# A nanobody against the helical face of IcmJ (DotN)

A histidine projected from one helix of the target, and aromatic side chains of the nanobody gathered around it. The target was IcmJ (DotN) from Acetobacteraceae, possibly a single domain of that protein. All structures and effects on binding described here were computed, so they are plausible estimates and not measurements.

Target sequence: MHDLVAHFRAPKGSLTTQLLPADAQTACACCGLAGATLTVSATPLCLVCAPAYAADEEQIDQHAALIWLPQFDQGSLSRLLRAAWTALLVCPVGQPTHTHALTVLDDLSARRETALEKIGTYFPARLRRAVSTLAPHHILKRQSAASGLRILPVAAWREQHSDALSTLLSNRSRTP

Starting nanobody: EVQLVESGGGLVQAGGSLRLSCVASGINLGVLYNAWYRQPPGNERDWVATIFLDSTKYADSVKGRFTVSRDNAKNTLYLQMNSLEPEDTATYYCWDFADQIWGQGTLVTVSS

The predicted pose of the binder on its target:
């Protein structure tokens, strides 16, 4: 999902988020790993990937930020984030793996500043509002300029879903 | 399956240089968080350097002497070690954060 402009131009409608059974082995359509426990418009998603697909305009800026990361697609970013959050969950503070996880998260979070420099914001809802009224020829220019943007779930999303994420992350430690 | 294989270790005189390689299979190093560690004889593994995308970090003891880099076309991580000292003697390990996989290690011996 690296065409955020097209994604954000979709008409505002209710996207239905439904919990799938907790023991489901349904693969996430974004990252490909098992543990999809939500749907957004019938697309099965894990909790790590869900903010990239969620259309809840009023909450998205509280749960996610835009980062500039053209080196990863959204699914690859989510796989790295799952590894980092897993390390925070299962590794004691002070162990090398926990320290590395903090380094990864700090690096990813810092890439919000590059998004701000390139497109004027790191707030997804602000970008959505800016692109929702573009004329067709401006859409193509904006799509090119936004091609390296990714959605990074922030700590507030992890904290809000801590129990469900603990279940997800404890049961999976590598790609199928 | 993910594998990391280090090479390039050997015996070198103090003040000399050596370049270690770590070849990855089953993963693409260009999109991952990787580190070099070393284990001196009779001691625990110590962190040496980290590379993630365009960011690098180094332990104070090697800063300015060691450089970590990556060649995405060869899926290979490098550690360039200059101005080697006897205390740099250790088995050097490549490590991948996402899968938490270690290589087998390559021995570096720095003689005085």
């Amino acid at each position: 999902m690296h065409d955020l402009v097209a994604h954000f131009r979709a008409p505002k409608g209710s996207l239905t988020t439904q919990l799938l059974p907790a023991d489901a082995q349904t693969a996430c359509a974004c990252c490909g790993l098992a543990g999809a426990t939500l749907t957004v418009s019938a697309t099965p998603l894990c909790l790590v990937c869900a903010p990239a697909y969620a259309a809840d305009e009023e909450q998205i800026d509280q749960h996610a930020a835009l980062i500039w990361l053209p080196q990863f697609d959204q699914g690859s970013l989510s796989r790295l984030l799952r590894a980092a959050w897993t390390a925070l969950l299962v590794c004691p503070v002070g162990q090398p793996t926990h320290t590395h996880a903090l380094t990864v998260l700090d690096d990813l979070s810092a890439r919000r500043e590059t998004a701000l420099e390139k497109i004027g914001t790191y707030f997804p809802a602000r970008l959505r509002r800016a692109v929702s009224t573009l004329a067709p020829h401006h859409i193509l220019k904006r799509q090119s300029a936004a091609s390296g943007l990714r959605i990074l779930p922030v700590a507030a999303w992890r904290e809000q879903h801590s129990d469900a994420l603990s279940t997800l992350l404890s049961n999976r430690s590598r790609t199928p | 399956e993910v594998q990391l294989v280090e090479s390039g270790g050997g015996l070198v005189q103090a003040g000399g240089s050596l370049r270690l390689s770590c070849v990855a299979s089953g993963i693409n190093l260009g999109v991952l968080y990787n580190a070099w560690y070393r284990q001196p004889p009779g001691n625990e593994r110590d962190w040496v350097a980290t590379i993630f995308l365009d960011s690098t970090k180094y332990a104070d003891s090697v800063k300015g002497r060691f450089t970590v880099s990556r060649d995405n076309a060869k899926n290979t991580l490098y550690l360039q070690m200059n101005s080697l000292e006897p205390e740099d003697t250790a088995t050097y390990y490549c490590w991948d954060f996402a899968d938490q996989i270690w290589g087998q290690g390559t021995l570096v011996t720095v003689s005085s």

Numbering ran sequentially along each chain, without an antibody scheme. The histidine, target H100, formed hydrogen bonds with binder Y33 and Y37 and packed against binder Y33, W95 and F97. Beside it lay a nonpolar target patch of L80, A83, A84, A87, A101 and V104, also covered by F97. Binder F52, L53 and D54 faced the target's flank around F72, D107 and R111.

Each candidate was built from the best design so far, called the parent, and compared with it.

## The R111 flank and the nonpolar patch

The first candidate carried D54E in CDR2 and came out ahead in the prediction. The aspartate had formed a salt bridge with target R111. Glutamate kept that bridge and added a hydrogen bond to target Q71, probably because its extra methylene let the carboxylate reach both partners. This candidate became the parent.

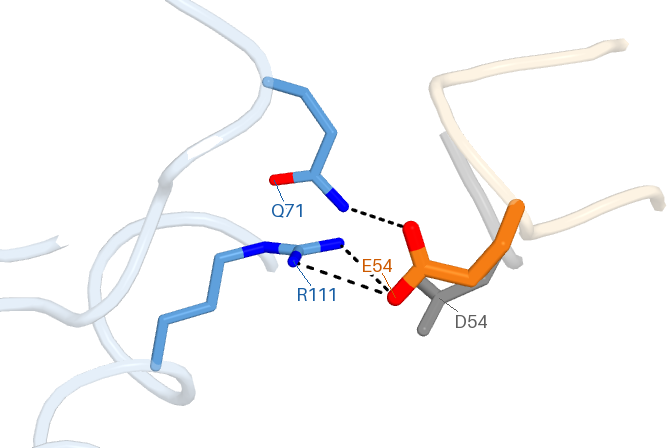
D54E is shown near target Q71 and R111, with the old side chain gray, the new one orange and target residues blue. Only one of the repeated predictions is pictured each time, with dashes for its possible hydrogen bonds; the discussion ignores those that don't recur across predictions.

Combining G30D and L32N in CDR1 with F97R in CDR3 sent computed binding sharply down. In the parent, G30 had no steady contact, L32 rested on target F72, and F97 covered the nonpolar patch. The candidate could not be placed reliably, so its contacts were unknown. Burying a charged arginine among alanines, leucine and valine was a likely cost, although the three substitutions were not separated. None was kept.

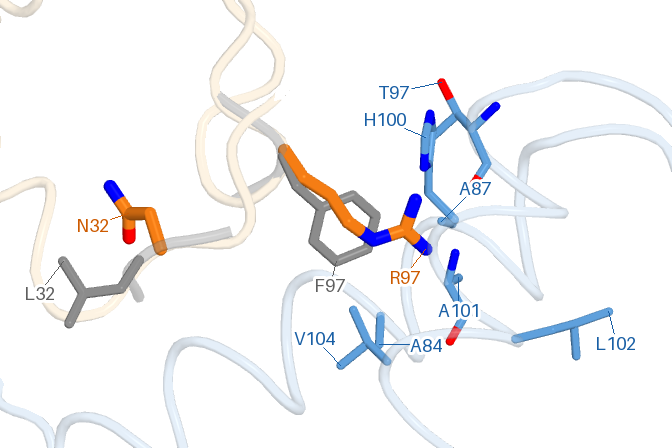
F97R and L32N are shown with the candidate laid onto the parent's pose, with target residues including A84, A87, H100 and V104.

With V31I in CDR1 and A98V in CDR3, the modelled interface improved. Binder position 31 went from grazing target F72 to having no steady contact. At binder position 98, alanine had only brushed target A83, whereas valine packed on target L80. Extra nonpolar surface against the patch seemed the likelier source of the gain, though binder F52 lost its packing on target L108. Both substitutions were carried forward.

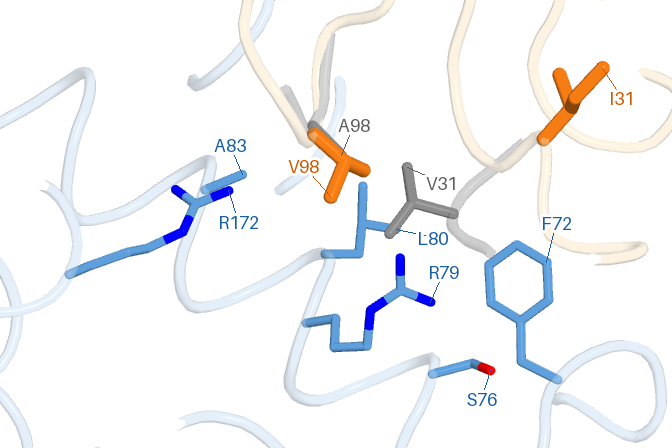
A98V and V31I appear with target F72, R79, L80 and A83 among the residues drawn.

## Around target H100

A35V in CDR1 together with W95Y in CDR3 was predicted to be damaging. Valine packed on target H100, which alanine had scarcely reached. However, the tryptophan's packing on that histidine disappeared, and tyrosine made only a glancing contact with target T97. A salt bridge also appeared between binder D99 and target R79. The new contacts apparently did not make up for the broad indole ring, and the parent stayed.

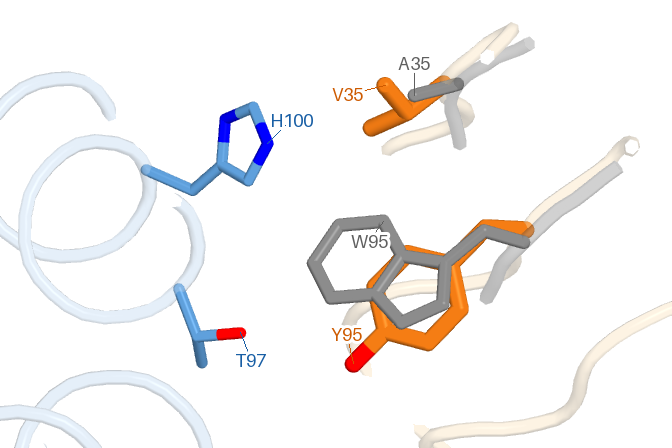
W95Y and A35V are shown beside target T97 and H100.

The single CDR1 substitution Y33F came out behind in the prediction. Phenylalanine still packed on target H100 and V104 but, lacking the hydroxyl, lost the hydrogen bond to the histidine. Binder F52 also traded target F72 for V104. Since the ring's own packing survived, the result suggested that the hydrogen bond was worth having. Tyrosine was retained.

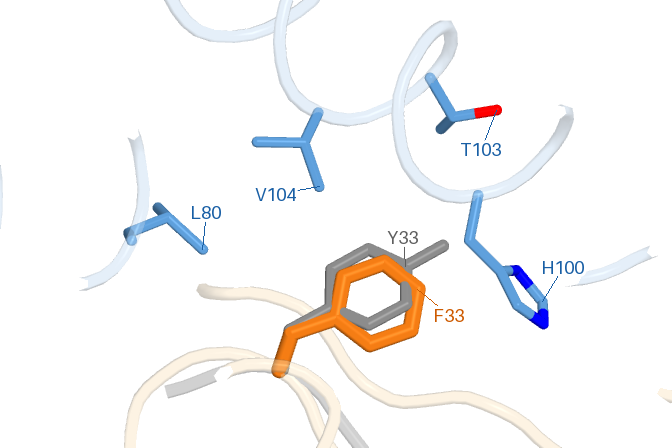
Y33F is shown among target L80, H100, T103 and V104.

## The charged rim at R79 and D107

Computed binding went up with L29E in CDR1 plus S55K and K57R in CDR2. Neither L29 nor S55 had held a steady contact. Now E29 packed against target R79 and formed a salt bridge with it, while K55 paired with target D107, despite lying near the like charge of target R111. Binder position 57 only skimmed target T103 before and after. Complementary charges at the rim plausibly explained the gain, and all three substitutions entered the parent.

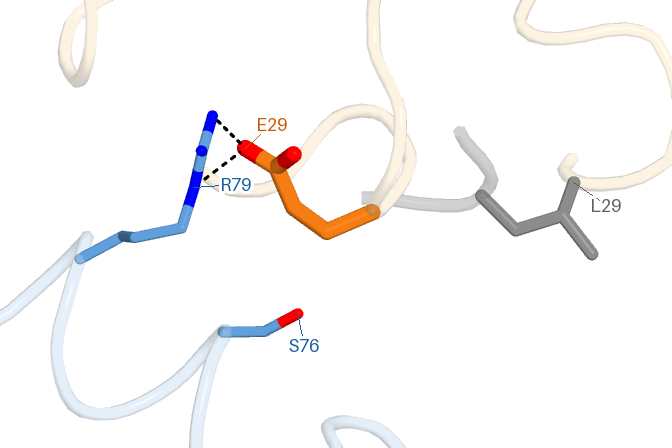
L29E is shown near target S76 and R79, with the old binder laid onto the new pose.

The modelled interface deteriorated badly with F52R in CDR2 and V98I in CDR3. F52 had packed on target F72, L80 and D107. Arginine instead lay against target H100 and T103 and formed a salt bridge with D107. Binder Y33 lost both its hydrogen bond and its packing on the histidine, meeting target F72 and L80 instead. I98 kept the valine's contacts with target R79 and L80 and added F72.

The arginine seemed to have displaced Y33, an example of how a new salt bridge might cost more than it earns. Both substitutions were discarded.

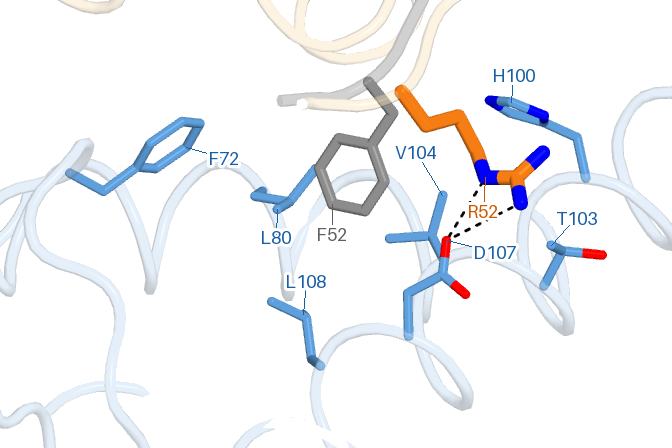
F52R is shown with target residues including F72, L80, H100, T103 and D107.

Reverting one CDR2 residue with R57K was predicted to be tolerated, with no clear change. Arginine had made only marginal contact with target T103, and lysine made no steady contact. Elsewhere, binder V98 gained a backbone hydrogen bond to target R172. The earlier three-part gain therefore probably owed more to E29, K55 or both. The parent kept R57.

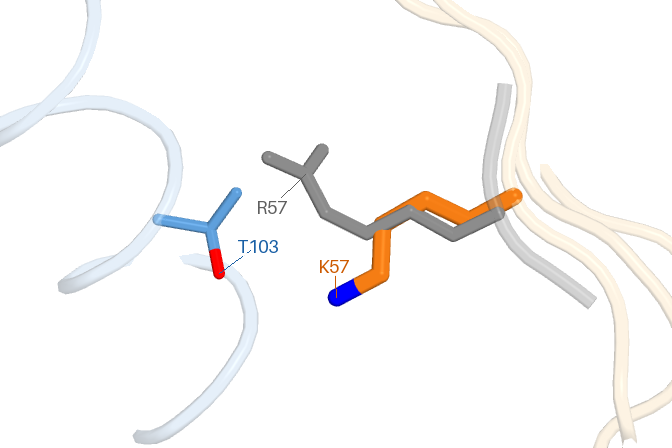
R57K is shown next to target T103.

## The aromatic core and the F72 loop

Pairing Y33F in CDR1 with F97L in CDR3 left the candidate far behind in the prediction. F33 again packed on target H100 and V104 without the hydrogen bond. F97 had spanned the patch and the histidine, but leucine reached only target A83. Binder E29 also came near the like charge of target D73. The loss exceeded that of Y33F alone in an earlier parent, suggesting that a smaller nonpolar side chain could not replace the ring at binder position 97. The parent was unchanged.

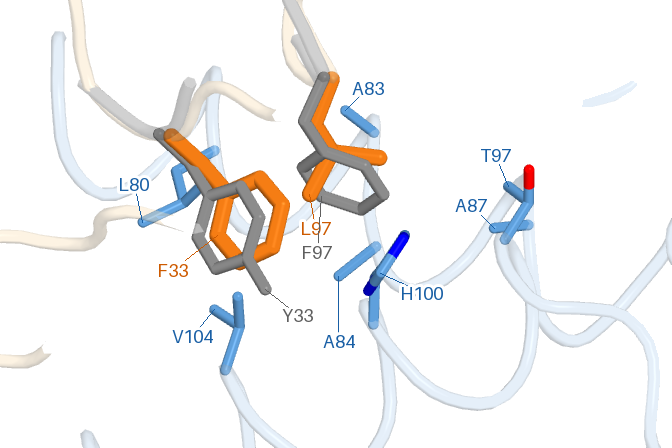
F97L and Y33F are shown with target residues including L80, A83, H100 and V104.

L32Y in CDR1 with F97P in CDR3 was predicted to be severely damaging. L32 had packed on target F72 and S76, and tyrosine packed on Q71 and F72. Proline gave up the phenylalanine's broad coverage for a faint touch on target A83. The whole nanobody shifted, and binder Y33 and Y37 both lost their hydrogen bonds to target H100. An emptied patch, a constrained backbone or the bulkier residue at position 32 could each have contributed. Neither substitution was kept.

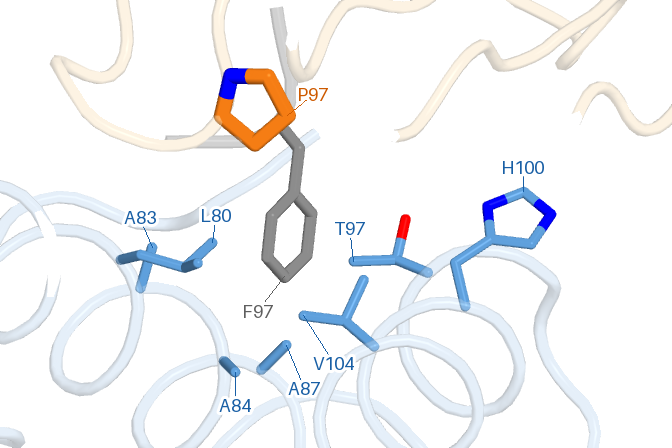
F97P is shown facing target residues including L80, A83, A84, H100 and V104.

Two CDR2 substitutions, T50V and L53F, drove computed binding steeply down. T50 had lightly touched target H100, and valine had no steady contact. L53 had fitted against L69, Q71 and F72 in a target loop, whereas phenylalanine kept only L69 of these and met target R111. Binder F52 lost target F72 as well. The larger ring may have fitted the loop poorly, though removing the threonine hydroxyl could also have mattered. This candidate was set aside.

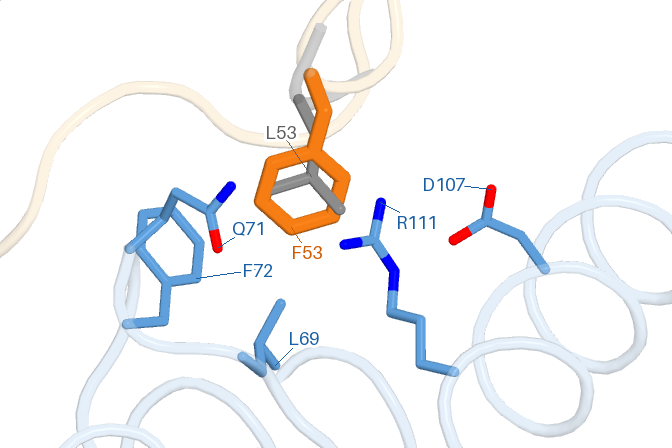
L53F is shown with target L69, Q71, F72, D107 and R111.

## The CDR3 side of the site and the periphery

L32S in CDR1 with Q100D in CDR3 was predicted to be advantageous. Serine kept the leucine's contact with target F72 but lost S76. Binder Q100 had hardly reached target T97, whereas aspartate packed on R174 and T175 in the target's C-terminal tail and made hydrogen bonds to T175, including its backbone.

Packing also appeared between binder W47 and target H100, binder R57 and target T103, and binder W95 and target T97. Binder K55 no longer sat close to target R111. A carboxylate is a good hydrogen bond acceptor, so its hold on the tail was a plausible explanation, though it was not tested alone. This candidate became the parent.

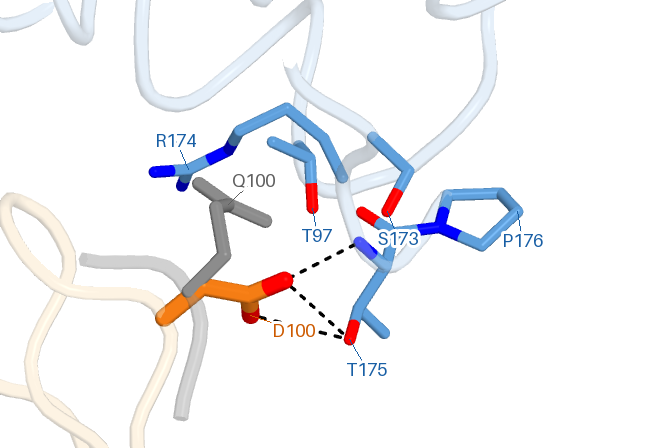
Q100D is shown with target T97, S173, R174, T175 and P176.

With R57H in CDR2 and F97L in CDR3, the modelled interface deteriorated. In this parent, R57 packed on target T103 and formed a salt bridge with target D107, and histidine did neither. F97 covered the patch and target H100, and also held target R174 through packing and a backbone hydrogen bond. Leucine retained only target V104. As before, it appeared too small for the space, and the pair was dropped.

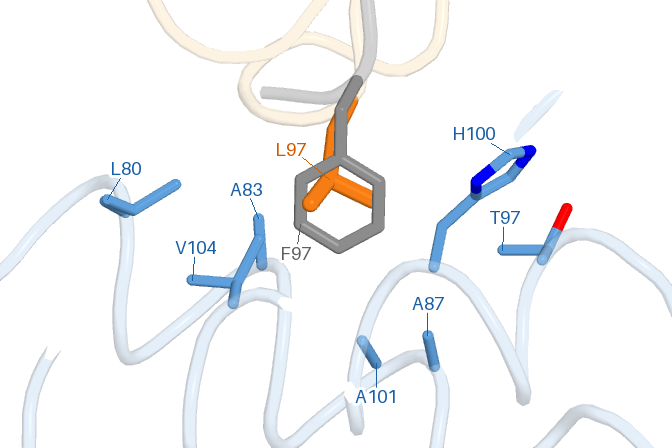
F97L is shown among target residues including L80, A83, A87, H100 and V104.

Computed binding stayed about level with E29V and S32A in CDR1 plus R57K in CDR2. E29 by now only grazed target S76 and R79, and S32 packed on target F72. Neither replacement made a steady contact. Lysine lost the arginine's salt bridge to target D107 and merely brushed T103. Meanwhile, binder F97 gained packing on target T97, and binder V98 on target A83. Either the peripheral contacts mattered little or the new packing offset them. The parent remained in place.

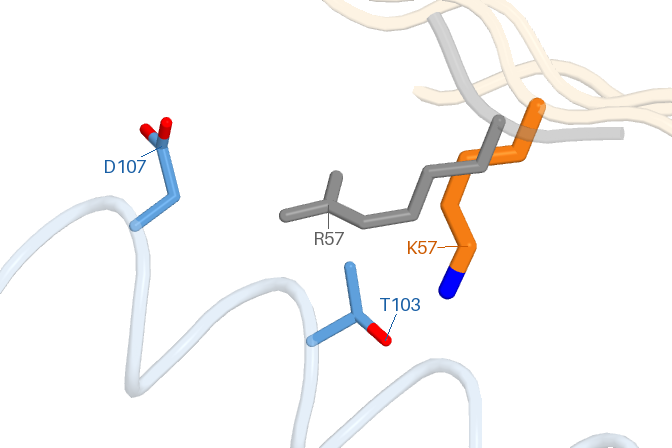
R57K is shown beside target T103 and D107.

A candidate with Y33E in CDR1 and F97I in CDR3 fell far behind in the prediction. The parent's Y33 had hydrogen bonded to target H100 and packed on H100, T103 and V104, next to F97 on the patch. With both rings gone, no trustworthy placement emerged, so there were no new contacts to interpret. A carboxylate and a shorter, branched side chain presumably could not rebuild that core. Neither was adopted.

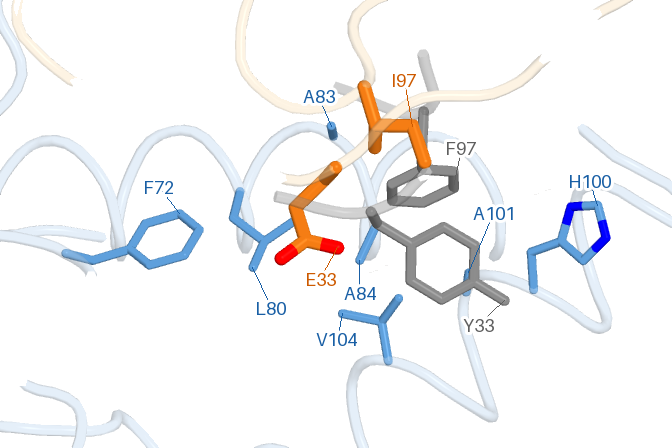
F97I and Y33E are shown with target residues including L80, A83, H100 and V104.

## The interface as a whole

The best design overall was the candidate that introduced L32S and Q100D. It carried L29E, V31I, L32S, D54E, S55K, K57R, A98V and Q100D, had a confidently modelled interface, and came out far ahead of the starting nanobody in the prediction.

Final sequence: EVQLVESGGGLVQAGGSLRLSCVASGINEGISYNAWYRQPPGNERDWVATIFLEKTRYADSVKGRFTVSRDNAKNTLYLQMNSLEPEDTATYYCWDFVDDIWGQGTLVTVSS

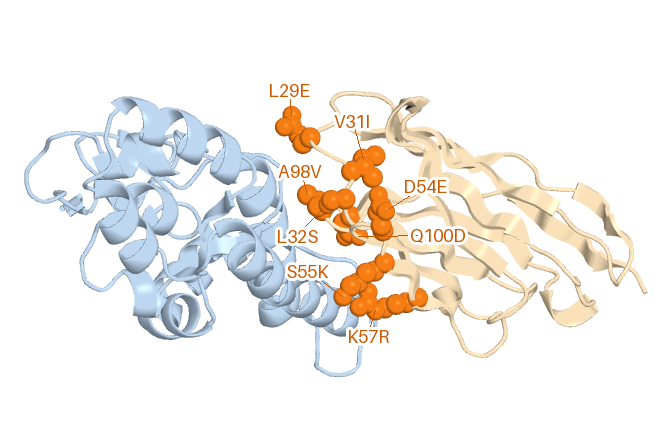
The whole final complex is shown with the target pale blue, the binder pale orange and side chains that differ from the start as orange spheres.

The predictions favored an aromatic core, with binder F97 spread across the nonpolar patch and V98 beside it. F97 was never changed alone, but every candidate lacking it fell behind. Target H100 was best served by hydrogen bonding tyrosines at binder positions 33 and 37 and packing tryptophans at 47 and 95. On the flank, the favored arrangement placed binder F52 against target L80 and the aliphatic L53 against the target loop at L69 and Q71.

Around that core, the predictions favored complementary polar groups: a positive residue at binder position 55 for target D107, and aspartate at binder position 100 for the target's tail. Glutamate at binder position 54 helped when introduced, although its contacts were not among those of the final interface. Binder positions 29, 32 and 57 were more forgiving. The changes to avoid, on this computed evidence, were shrinking or charging the core aromatics, removing the Y33 hydroxyl, and gaining a new contact at the expense of those around target H100.